The starting design is an antibody Fv that finds no dependable modelled position on its target, ribosome-binding factor A from Chlorobium phaeovibrioides. All structures and binding effects described here come from computation, not measurement.

Target sequence: MSRRTEKVASLLQQELGAILEKEYPRGGPLLTVVEVKITADLGLARAFVSIIGNEEERAETMEFLNDETKNIRRILSSKIRHQFRRIPELEFREDLLYEKASRIEELLRSVRKESGENE

Starting design: VH: QVQLVQSGAEVKKPGASVKVSCKASGYDFTSYYMHWVRQAPGQGLEWMGRITPKSGFTKYAPRLQDRVTMTRDTSTSTVYMELSSLRSEDTAVYYCAREGYRPSEGPYWGQGTTVTVSS VL: DVVMTQSPLSLPVTLGQPASISCKSSQSLQLGNRPDGLNWFQQRPGQSPRRLIYEVSNRDSGVPDRFSGSGSGTDFTLKISRVEAEDVGVYYCMQDTFLPFTFGQGTRLEIK

Structure prediction before any mutation:
């Protein structure tokens, strides 16, 4: 990844984070833009998000993001159009690494609790 | 012009159920949350829950989750709130309220439906 | 659930004088970098509630500039710089940072 694409990815992460702070529905779970990966031609930006919640809450949040992608991109465009000739297409993906780590911790806690009860 | 028209007043006996409707017009029904809020006579406001009309996902206040069911019919742009096992303390005006995803887009309220629970 | 506590519950005010309503939450309404989810509603006699202020200090469209909100965390205030006759009603704070959404008990504003 070039230094130019790294700078663009960092800018997009910052701007998407700010947009989502204002456009995200009230009462939703904590949502964080963890990383943005952008193609070398700057045609596609894939934003990875962390969502702290149960499976239903995470699914609802991802549906919101996918439904609102066009609107979010339009807002992003209005904020950065002076810096870009063409605004990249936007995709949201869930960052499953955090979700997997939380699941592993839950399983370990459950096993430890059972062992303690048997002692 | 946005309109939320609720069904008429109801009188019920304890132990019965009530189903209140809220018919929406003048906007894209599937693009907004619908909330239910009630107000007992001379009392404050209590949030009961919300439905996402596009998906049908619901979130209920924990105090009511065992007795409340919210549904929608996208073909008639109508949401329904059903409250079961009625008690006298469920006597209230029941409001539907449309909420936009953006906080700056203020809520729009129905006219209210009076439900009276008496023996 | 987040408990919202208003004071005073009854607020008689002389026309043209300022009014102030306090709202305290049982826990901080700050979540991440989001604006605090503190709202103010007005309910005139016989009417549905109307939102005046969202996210602590932002006035909704059509709300007179004599209404202002301030605060952060757990402590919030609604101020009316000069009370007018049309301001009679009950005022509620409401938090929408956490589910379930919760309202304060209400403050009845009356002209004395």
């Amino acid at each position: 990844m070039s230094r130019r694409t790294e700078k663009v990815a960092s800018l997009l992460q910052q701007e998407l984070g700010a947009i989502l702070e204002k456009e995200y529905p009230r009462g939703g779970p904590l949502l964080t833009v963890v990383e943005v990966k952008i193609t070398a031609d700057l045609g596609l930006a894939r934003a990875f998000v962390s969502i702290i919640g149960n499976e239903e809450e995470r699914a609802e949040t991802m549906e919101f993001l996918n439904d609102e992608t066009k609107n979010i991109r339009r807002i992003l465009s209005s904020k950065i159009r002076h810096q870009f000739r063409r605004i990249p297409e936007l995709e949201f993906r869930e960052d499953l690494l955090y979700e997997k780590a939380s699941r592993i911790e839950e399983l370990l806690r459950s096993v430890r609790k059972e062992s303690g009860e048997n002692e | 012009q946005v309109q939320l028209v609720q069904s008429g007043a109801e009188v019920k006996k304890p132990g019965a159920s009530v189903k209140v409707s809220c018919k929406a017009s003048g906007y894209d029904f599937t693009s907004y949350y619908m909330h239910w809020v009630r107000q007992a006579p001379g009392q404050g406001l209590e949030w009961m829950g919300r439905i996402t009309p596009k998906s049908g996902f619901t979130k209920y206040a924990p105090r009511l989750q065992d007795r409340v069911t919210m549904t929608r019919d996208t073909s008639t742009s109508t949401v329904y709130m059903e409250l079961s096992s009625l008690r006298s303390e469920d006597t209230a005006v029941y409001y539907c309220a449309r909420e936009g995803y953006r906080p700056s887009e203020g809520p729009y309220w129905g006219q209210g439906t009076t439900v009276t629970v008496s023996s | 659930d987040v408990v919202m506590t208003q004071s005073p519950l009854s607020l008689p005010v002389t026309l043209g004088q300022p009014a102030s309503i306090s709202c305290k939450s049982s826990q901080s309404l700050q979540l991440g970098n989001r604006p605090d989810g503190l709202n103010w509603f007005q309910q005139r006699p016989g009417q549905s509630p109307r939102r005046l202020i969202y996210e602590v200090s932002n006035r909704d469209s059509g709300v007179p500039d004599r209404f202002s909100g301030s605060g952060s965390g757990t402590d919030f205030t609604l101020k009316i710089s000069r009370v007018e006759a049309e301001d009679v009603g009950v005022y509620y704070c409401m938090q929408d940072t956490f589910l379930p959404f919760t309202f304060g008990q209400g403050t009845r504003l009356e002209i004395k």

Binder residues are marked VH or VL and numbered sequentially along each chain, not by an antibody scheme. Each variant is made from and compared with the current lead, initially the starting design.

With VL Leu99Phe, does the binder hold onto the target any differently?

Result: Yes, it is predicted to hold on better. The binder now settles into place, with this CDR-L3 phenylalanine against target Gly27. Glycine leaves the loop backbone exposed, which may suit a flat ring, though there is no reliable earlier pose to compare. This variant becomes the current lead.

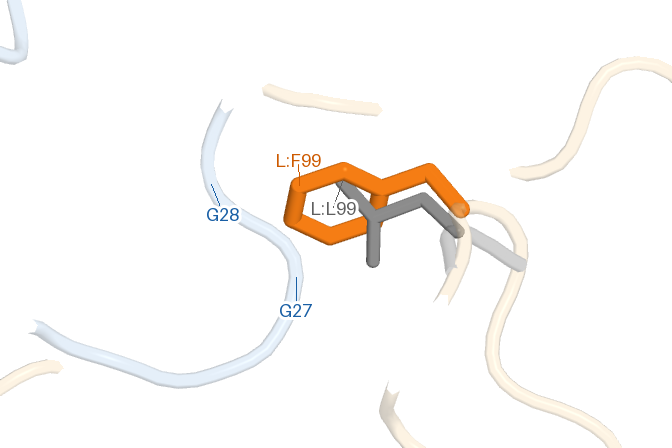
VL Leu99Phe is shown with the old side chain gray, the new one orange, and target Gly27 and Gly28 blue. Only one of the repeated predictions is pictured each time, with dashes for its possible hydrogen bonds; the text follows the consensus of the predictions, so the two can differ.

Would VH Lys54Asn together with VH Tyr101Val give a firmer grip?

Result: No, the predicted grip is far weaker. In the current lead, VH Lys54 in CDR-H2 forms a salt bridge with target Asp67, and VH Tyr101 in CDR-H3 rests against target Phe64 and Glu68. The variant cannot be placed reliably and is dropped. Losing both a charge and a ring plausibly loosens its hold on this helical surface, but neither edit can be blamed separately.

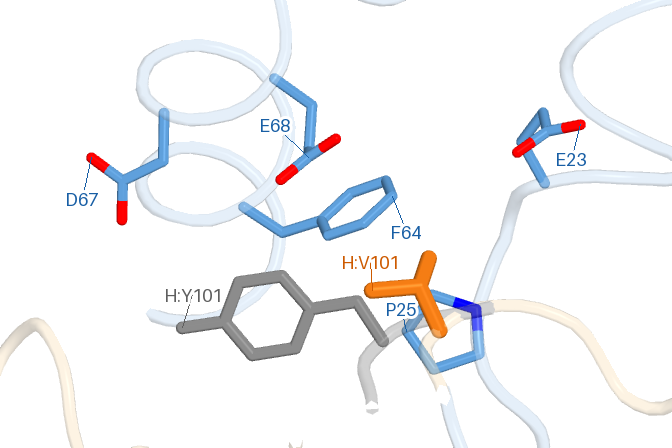
VH Tyr101Val is shown with target Phe64, Asp67 and Glu68.

How does VH Tyr101Phe compare with the current lead?

Result: It is expected to match it. The ring still meets target Phe64, while its other contact moves from target Glu68 to Pro25. The hydroxyl therefore seems dispensable as long as the aromatic packing remains. Tyrosine stays.

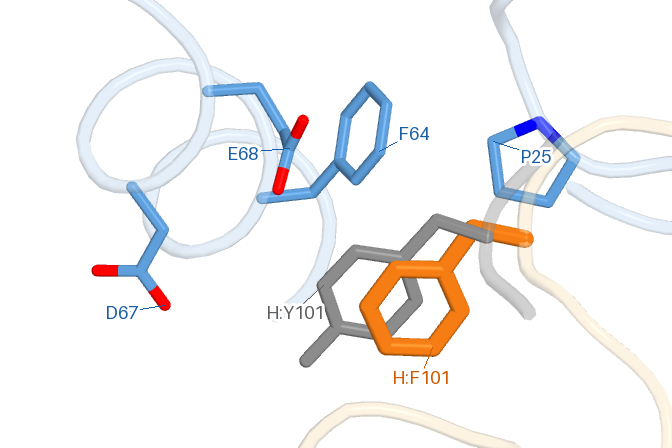
VH Tyr101Phe is shown with target Pro25, Phe64 and Glu68.

Is binding impaired by VH Glu99Val with VL Asn33Gly?

Result: No, predicted binding is enhanced. VH position 99 in CDR-H3 makes no lasting target contact before or after. In CDR-L1, VL Asn33 lies against target Glu21 and hydrogen-bonds to it, whereas glycine only grazes it. These contacts do not explain the gain. Removing an acid from a binder facing an acidic surface could help, as could a more pliable loop, but the effects are not separated. Both edits are carried forward.

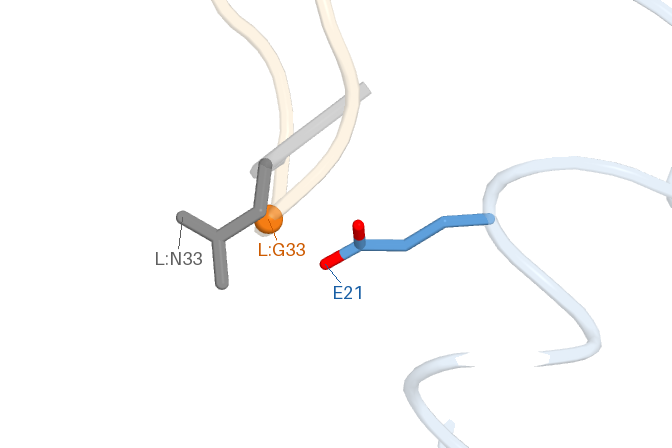
VL Asn33Gly is shown with target Glu21.

What binding outcome is expected from VH Arg102Asn?

Result: Predicted binding is severely impaired. VH Arg102 in CDR-H3 lies against target Glu23, and with asparagine the binder has no settled position. The shorter amide may fit this spot poorly. Arginine is retained.

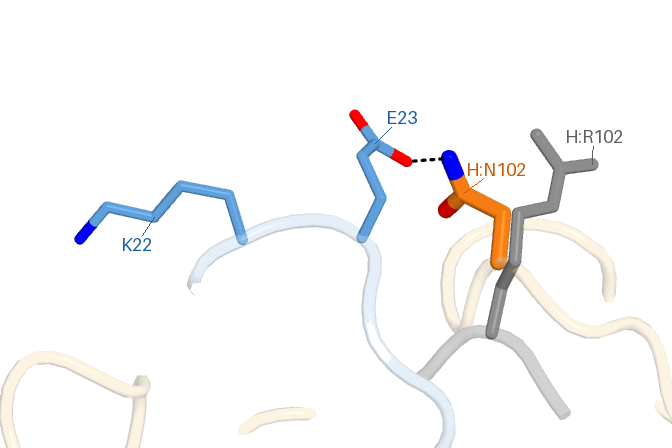
VH Arg102Asn is shown with target Lys22 and Glu23.

Is VL Asp96Glu likely to make the binder stickier?

Result: No, it is predicted to be less sticky. VL Asp96 in CDR-L3 packs against target Arg26, forms a salt bridge with it, and shares a backbone hydrogen bond with target Gly27. Glutamate merely brushes that glycine, and the binder shifts.

VH Tyr101 and VH Arg102 gain packing against target Tyr24, but the latter also approaches the like charge of target Arg74. Meanwhile, VH Tyr33 leaves target Pro25, VH Pro103 leaves target Arg26, and VL Arg34 loses its hydrogen bond to the backbone of target Glu21. The edit preserves charge, so one extra methylene seems enough to upset the geometry. Aspartate stays.

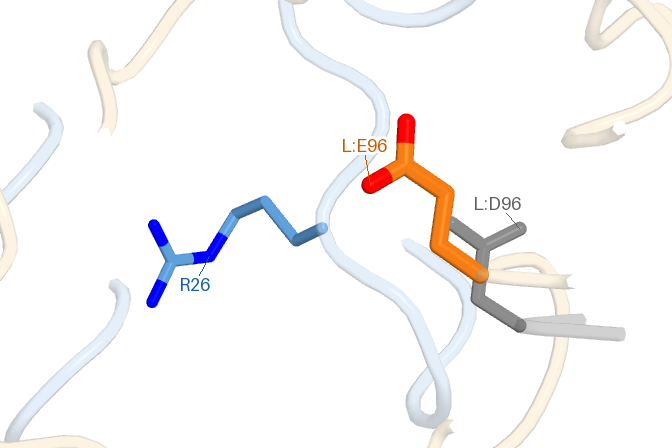
VL Asp96Glu is shown with target Arg26.

If we swap in VL Leu31Tyr and VL Pro35Gly, does the hold change?

Result: Yes, the modelled hold weakens. Tyrosine packs against target Leu30, which leucine only skims, and the backbone at VL position 35 keeps its hydrogen bond to target Arg26. The contacts thus show no obvious loss. Added bulk or the loss of proline's rigidity might unsettle CDR-L1. Neither edit is kept.

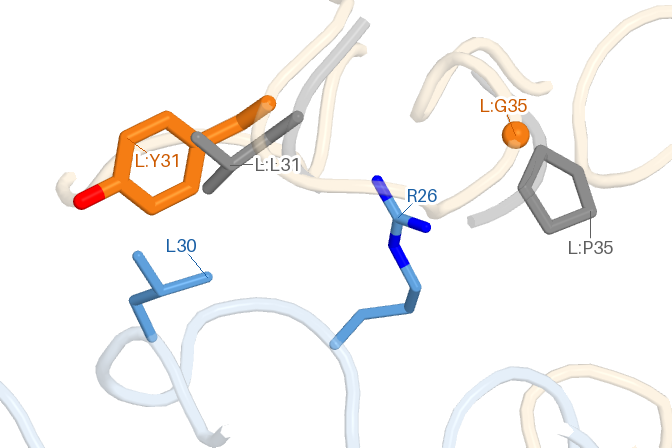
VL Pro35Gly and VL Leu31Tyr are shown with target Arg26 and Leu30.

Would VL Pro35Ser alone make the binder hold more firmly?

Result: No, it is predicted to hold about as firmly as before. The hydrogen bond to target Arg26 again survives, as might be expected of a backbone interaction. Proline appears inessential, although this does not show that glycine is harmless. The current lead is unchanged.

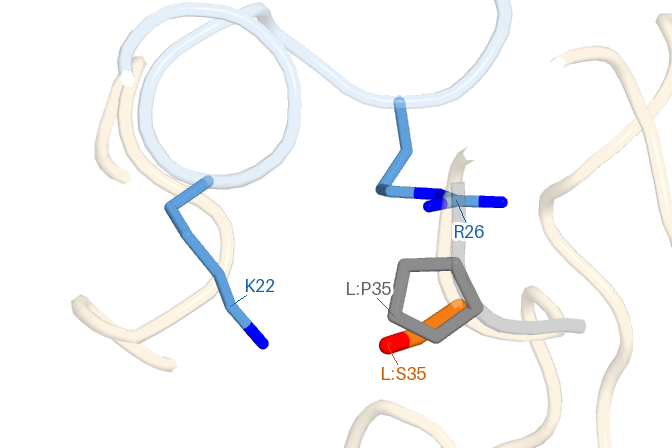
VL Pro35Ser is shown with target Lys22 and Arg26.

How does the pair VL Gly32Arg and VL Phe101Leu fare against the current lead?

Result: It is predicted to underperform by a wide margin. Beforehand, VL Gly32 hardly reaches target Leu30, while VL Phe101 in CDR-L3 lies against target Arg26 and Gly27. Afterward, no trustworthy pose emerges. Arginine may crowd CDR-L1, or leucine may fail to replace the ring's broad face. The pair is discarded.

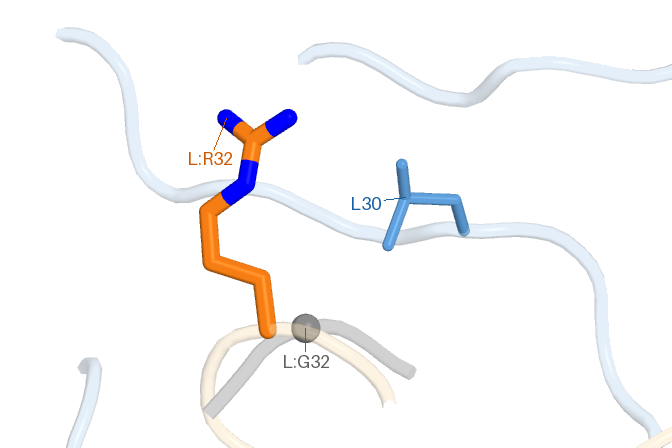
VL Gly32Arg is shown near target Leu30, with the variant laid onto the earlier design's pose.

Does binding suffer when VH Arg102Ser is combined with the reversion VL Phe99Leu?

Result: No, computed binding is preserved. Serine trades arginine's packing against target Glu23 for a hydrogen bond to the backbone of target Lys22. Leucine meets target Gly27 as phenylalanine does, and VH Tyr101 gains contact with target Pro25.

Neither the arginine nor this phenylalanine is therefore indispensable in this setting. Serine's new bond may compensate in a way asparagine cannot, though the two edits could also offset each other. The current lead keeps VH Arg102 and VL Phe99.

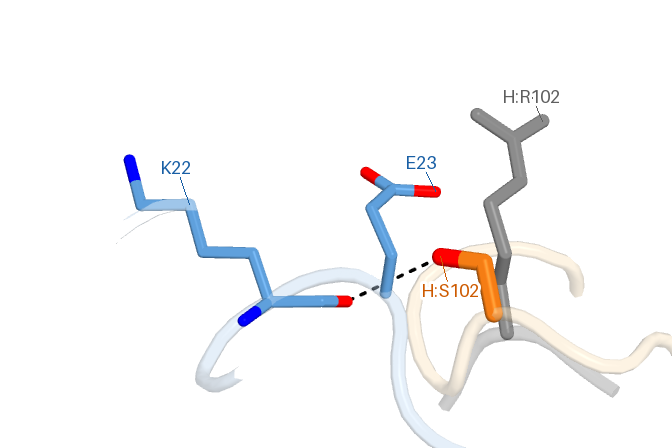
VH Arg102Ser is shown with target Lys22 and Glu23.

What should we expect from VH Tyr101Trp with VL Thr97Arg?

Result: Binding is expected to be greatly impaired. In the current lead, VH Tyr101 meets target Phe64, and VL Thr97 in CDR-L3 hydrogen-bonds to target Arg26. The variant has no convincing placement. Tryptophan may be too bulky, and the new arginine may repel target Arg26, so either or both could be responsible. Neither is carried forward.

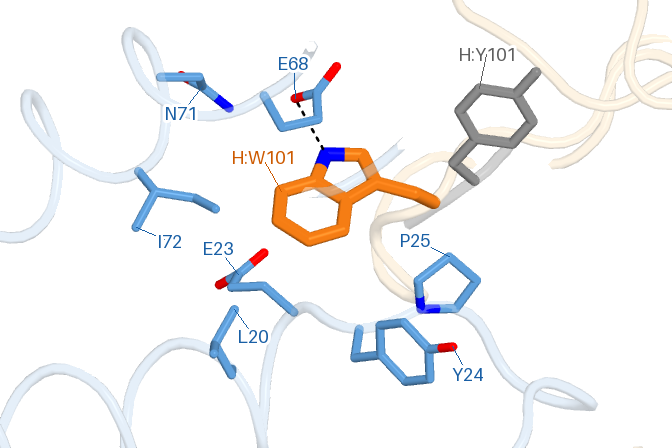
VH Tyr101Trp is shown with target residues including Tyr24, Pro25 and Glu68.

Is VH Arg102His likely to make the binder cling more tightly?

Result: No, it is predicted to cling far less well. Arginine's contact with target Glu23 gives way to an uncertain pose. Since serine is tolerated in a paired edit, lost charge seems an incomplete explanation. Histidine, like asparagine, may offer neither arginine's reach nor serine's compact hydrogen bond. Arginine stays.

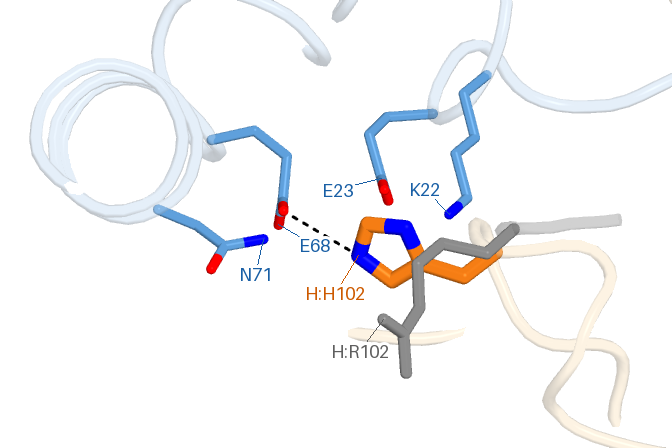
VH Arg102His is shown with target Lys22, Glu23, Glu68 and Asn71.

With VH Thr52Arg, does the binder hold on any differently?

Result: Yes, its predicted hold improves. Threonine in CDR-H2 scarcely reaches target Glu60, whereas arginine forms salt bridges with target Glu60 and Asp67 and lies against Phe64. These residues occupy successive helical turns, so a long, positive side chain seems well suited to linking the acids across the ring.

Elsewhere, VH Ser55 gains a hydrogen bond to target Glu60, and the VL Gly33 backbone gains one to target Glu21. VH Lys54 loses its salt bridge with target Asp67, and VL Arg34 its packing against target Tyr24. This variant becomes the current lead.

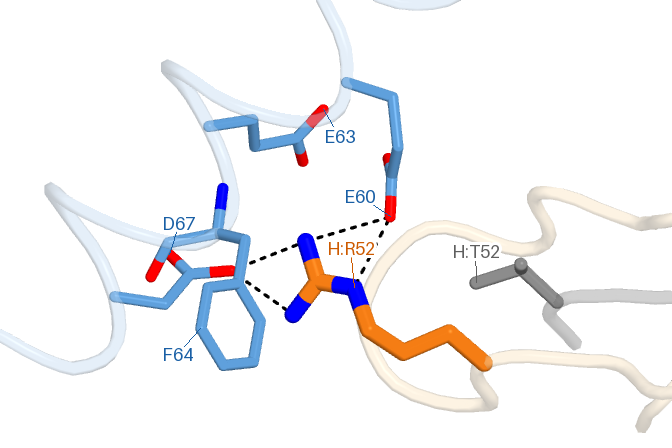
VH Thr52Arg is shown with target Glu60, Glu63, Phe64 and Asp67.

Would VH Pro107Ile give a firmer grip?

Result: Yes, the modelled grip is firmer. Neither residue at this CDR-H3 position keeps in contact with the target, but the salt bridge between VH Lys54 and target Asp67 returns. The benefit is presumably indirect, perhaps because removing proline's backbone constraint lets the loops settle differently. The edit joins the current lead.

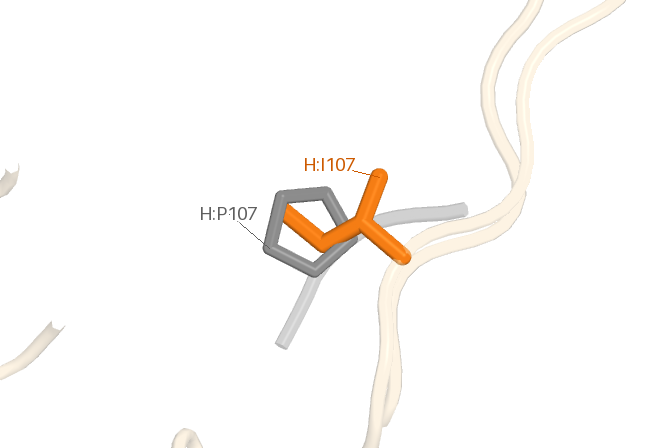
VH Pro107Ile is shown with no target residue close enough to be drawn.

How does VL Leu31Arg compare with the current lead?

Result: It is expected to underperform. Leucine has no persistent target contact here, while arginine reaches target Leu30. VH Tyr101 also gains packing against target Pro25, VH Arg102 a salt bridge with target Glu23, and VL Arg34 a hydrogen bond to the backbone of target Tyr24.

However, VH Lys54 loses its salt bridge with target Asp67, VH Phe57 its packing against target Glu57, and VL Thr97 its hydrogen bond to target Arg26. These losses apparently outweigh the gains, and leucine stays.

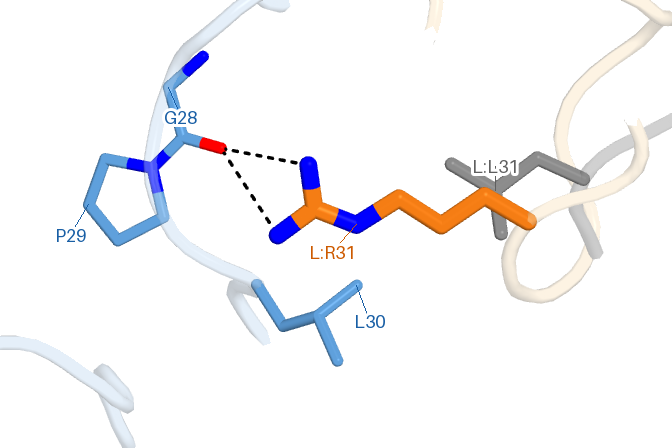
VL Leu31Arg is shown with target Gly28, Pro29 and Leu30.

The best design overall carries VH Thr52Arg, VH Glu99Val, VH Pro107Ile, VL Asn33Gly and VL Leu99Phe. It is predicted to bind far better than the starting design, with a confidently modelled interface.

Final design: VH: QVQLVQSGAEVKKPGASVKVSCKASGYDFTSYYMHWVRQAPGQGLEWMGRIRPKSGFTKYAPRLQDRVTMTRDTSTSTVYMELSSLRSEDTAVYYCARVGYRPSEGIYWGQGTTVTVSS VL: DVVMTQSPLSLPVTLGQPASISCKSSQSLQLGGRPDGLNWFQQRPGQSPRRLIYEVSNRDSGVPDRFSGSGSGTDFTLKISRVEAEDVGVYYCMQDTFFPFTFGQGTRLEIK

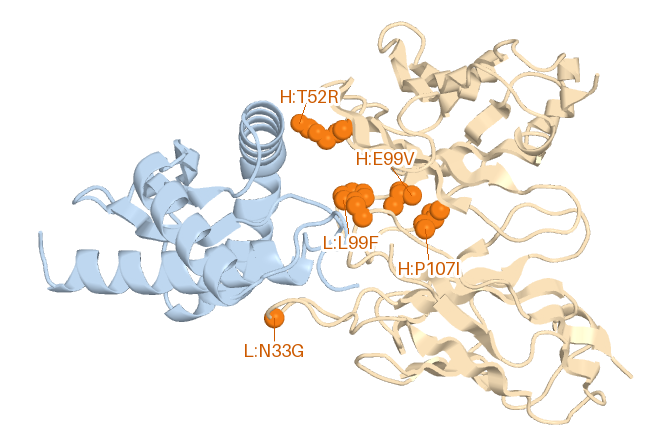
The final complex is shown with the target pale blue, the binder pale orange, and side chains that differ from the start as orange spheres.

The predictions favor a binder that engages both the target's acidic helix and its loop around Arg26. At the helix, they favor long, positive side chains: VH Arg52 pairs with target Glu60 and Asp67, VH Lys54 with target Asp67, and VH Lys59 with target Glu57. VH Ser55 adds a hydrogen bond and VH Phe57 adds packing. Tyrosine or phenylalanine at VH position 101 suits target Phe64, while VH Arg102 and VH Pro103 cover target Glu23 through Pro25.

Around target Arg26, the predictions favor acids and small hydrogen-bonding groups: VL Glu55, the short VL Asp96, VL Thr97 and the backbone at VL position 35. VL Phe99 and VL Phe101 supply hydrophobic packing against target Gly27, and VL Gly33 and VL Arg34 engage target Glu21. Away from direct contact, isoleucine is favored over proline at VH position 107.

The predictions argue against lengthening VL Asp96, placing asparagine or histidine at VH position 102, or putting arginine at VL position 31. Paired edits also suggest caution about resizing VH Tyr101, shrinking VL Phe101 or setting a positive charge beside target Arg26. A new contact, such as one with target Leu30, needs to be weighed against what the rest of the interface gives up.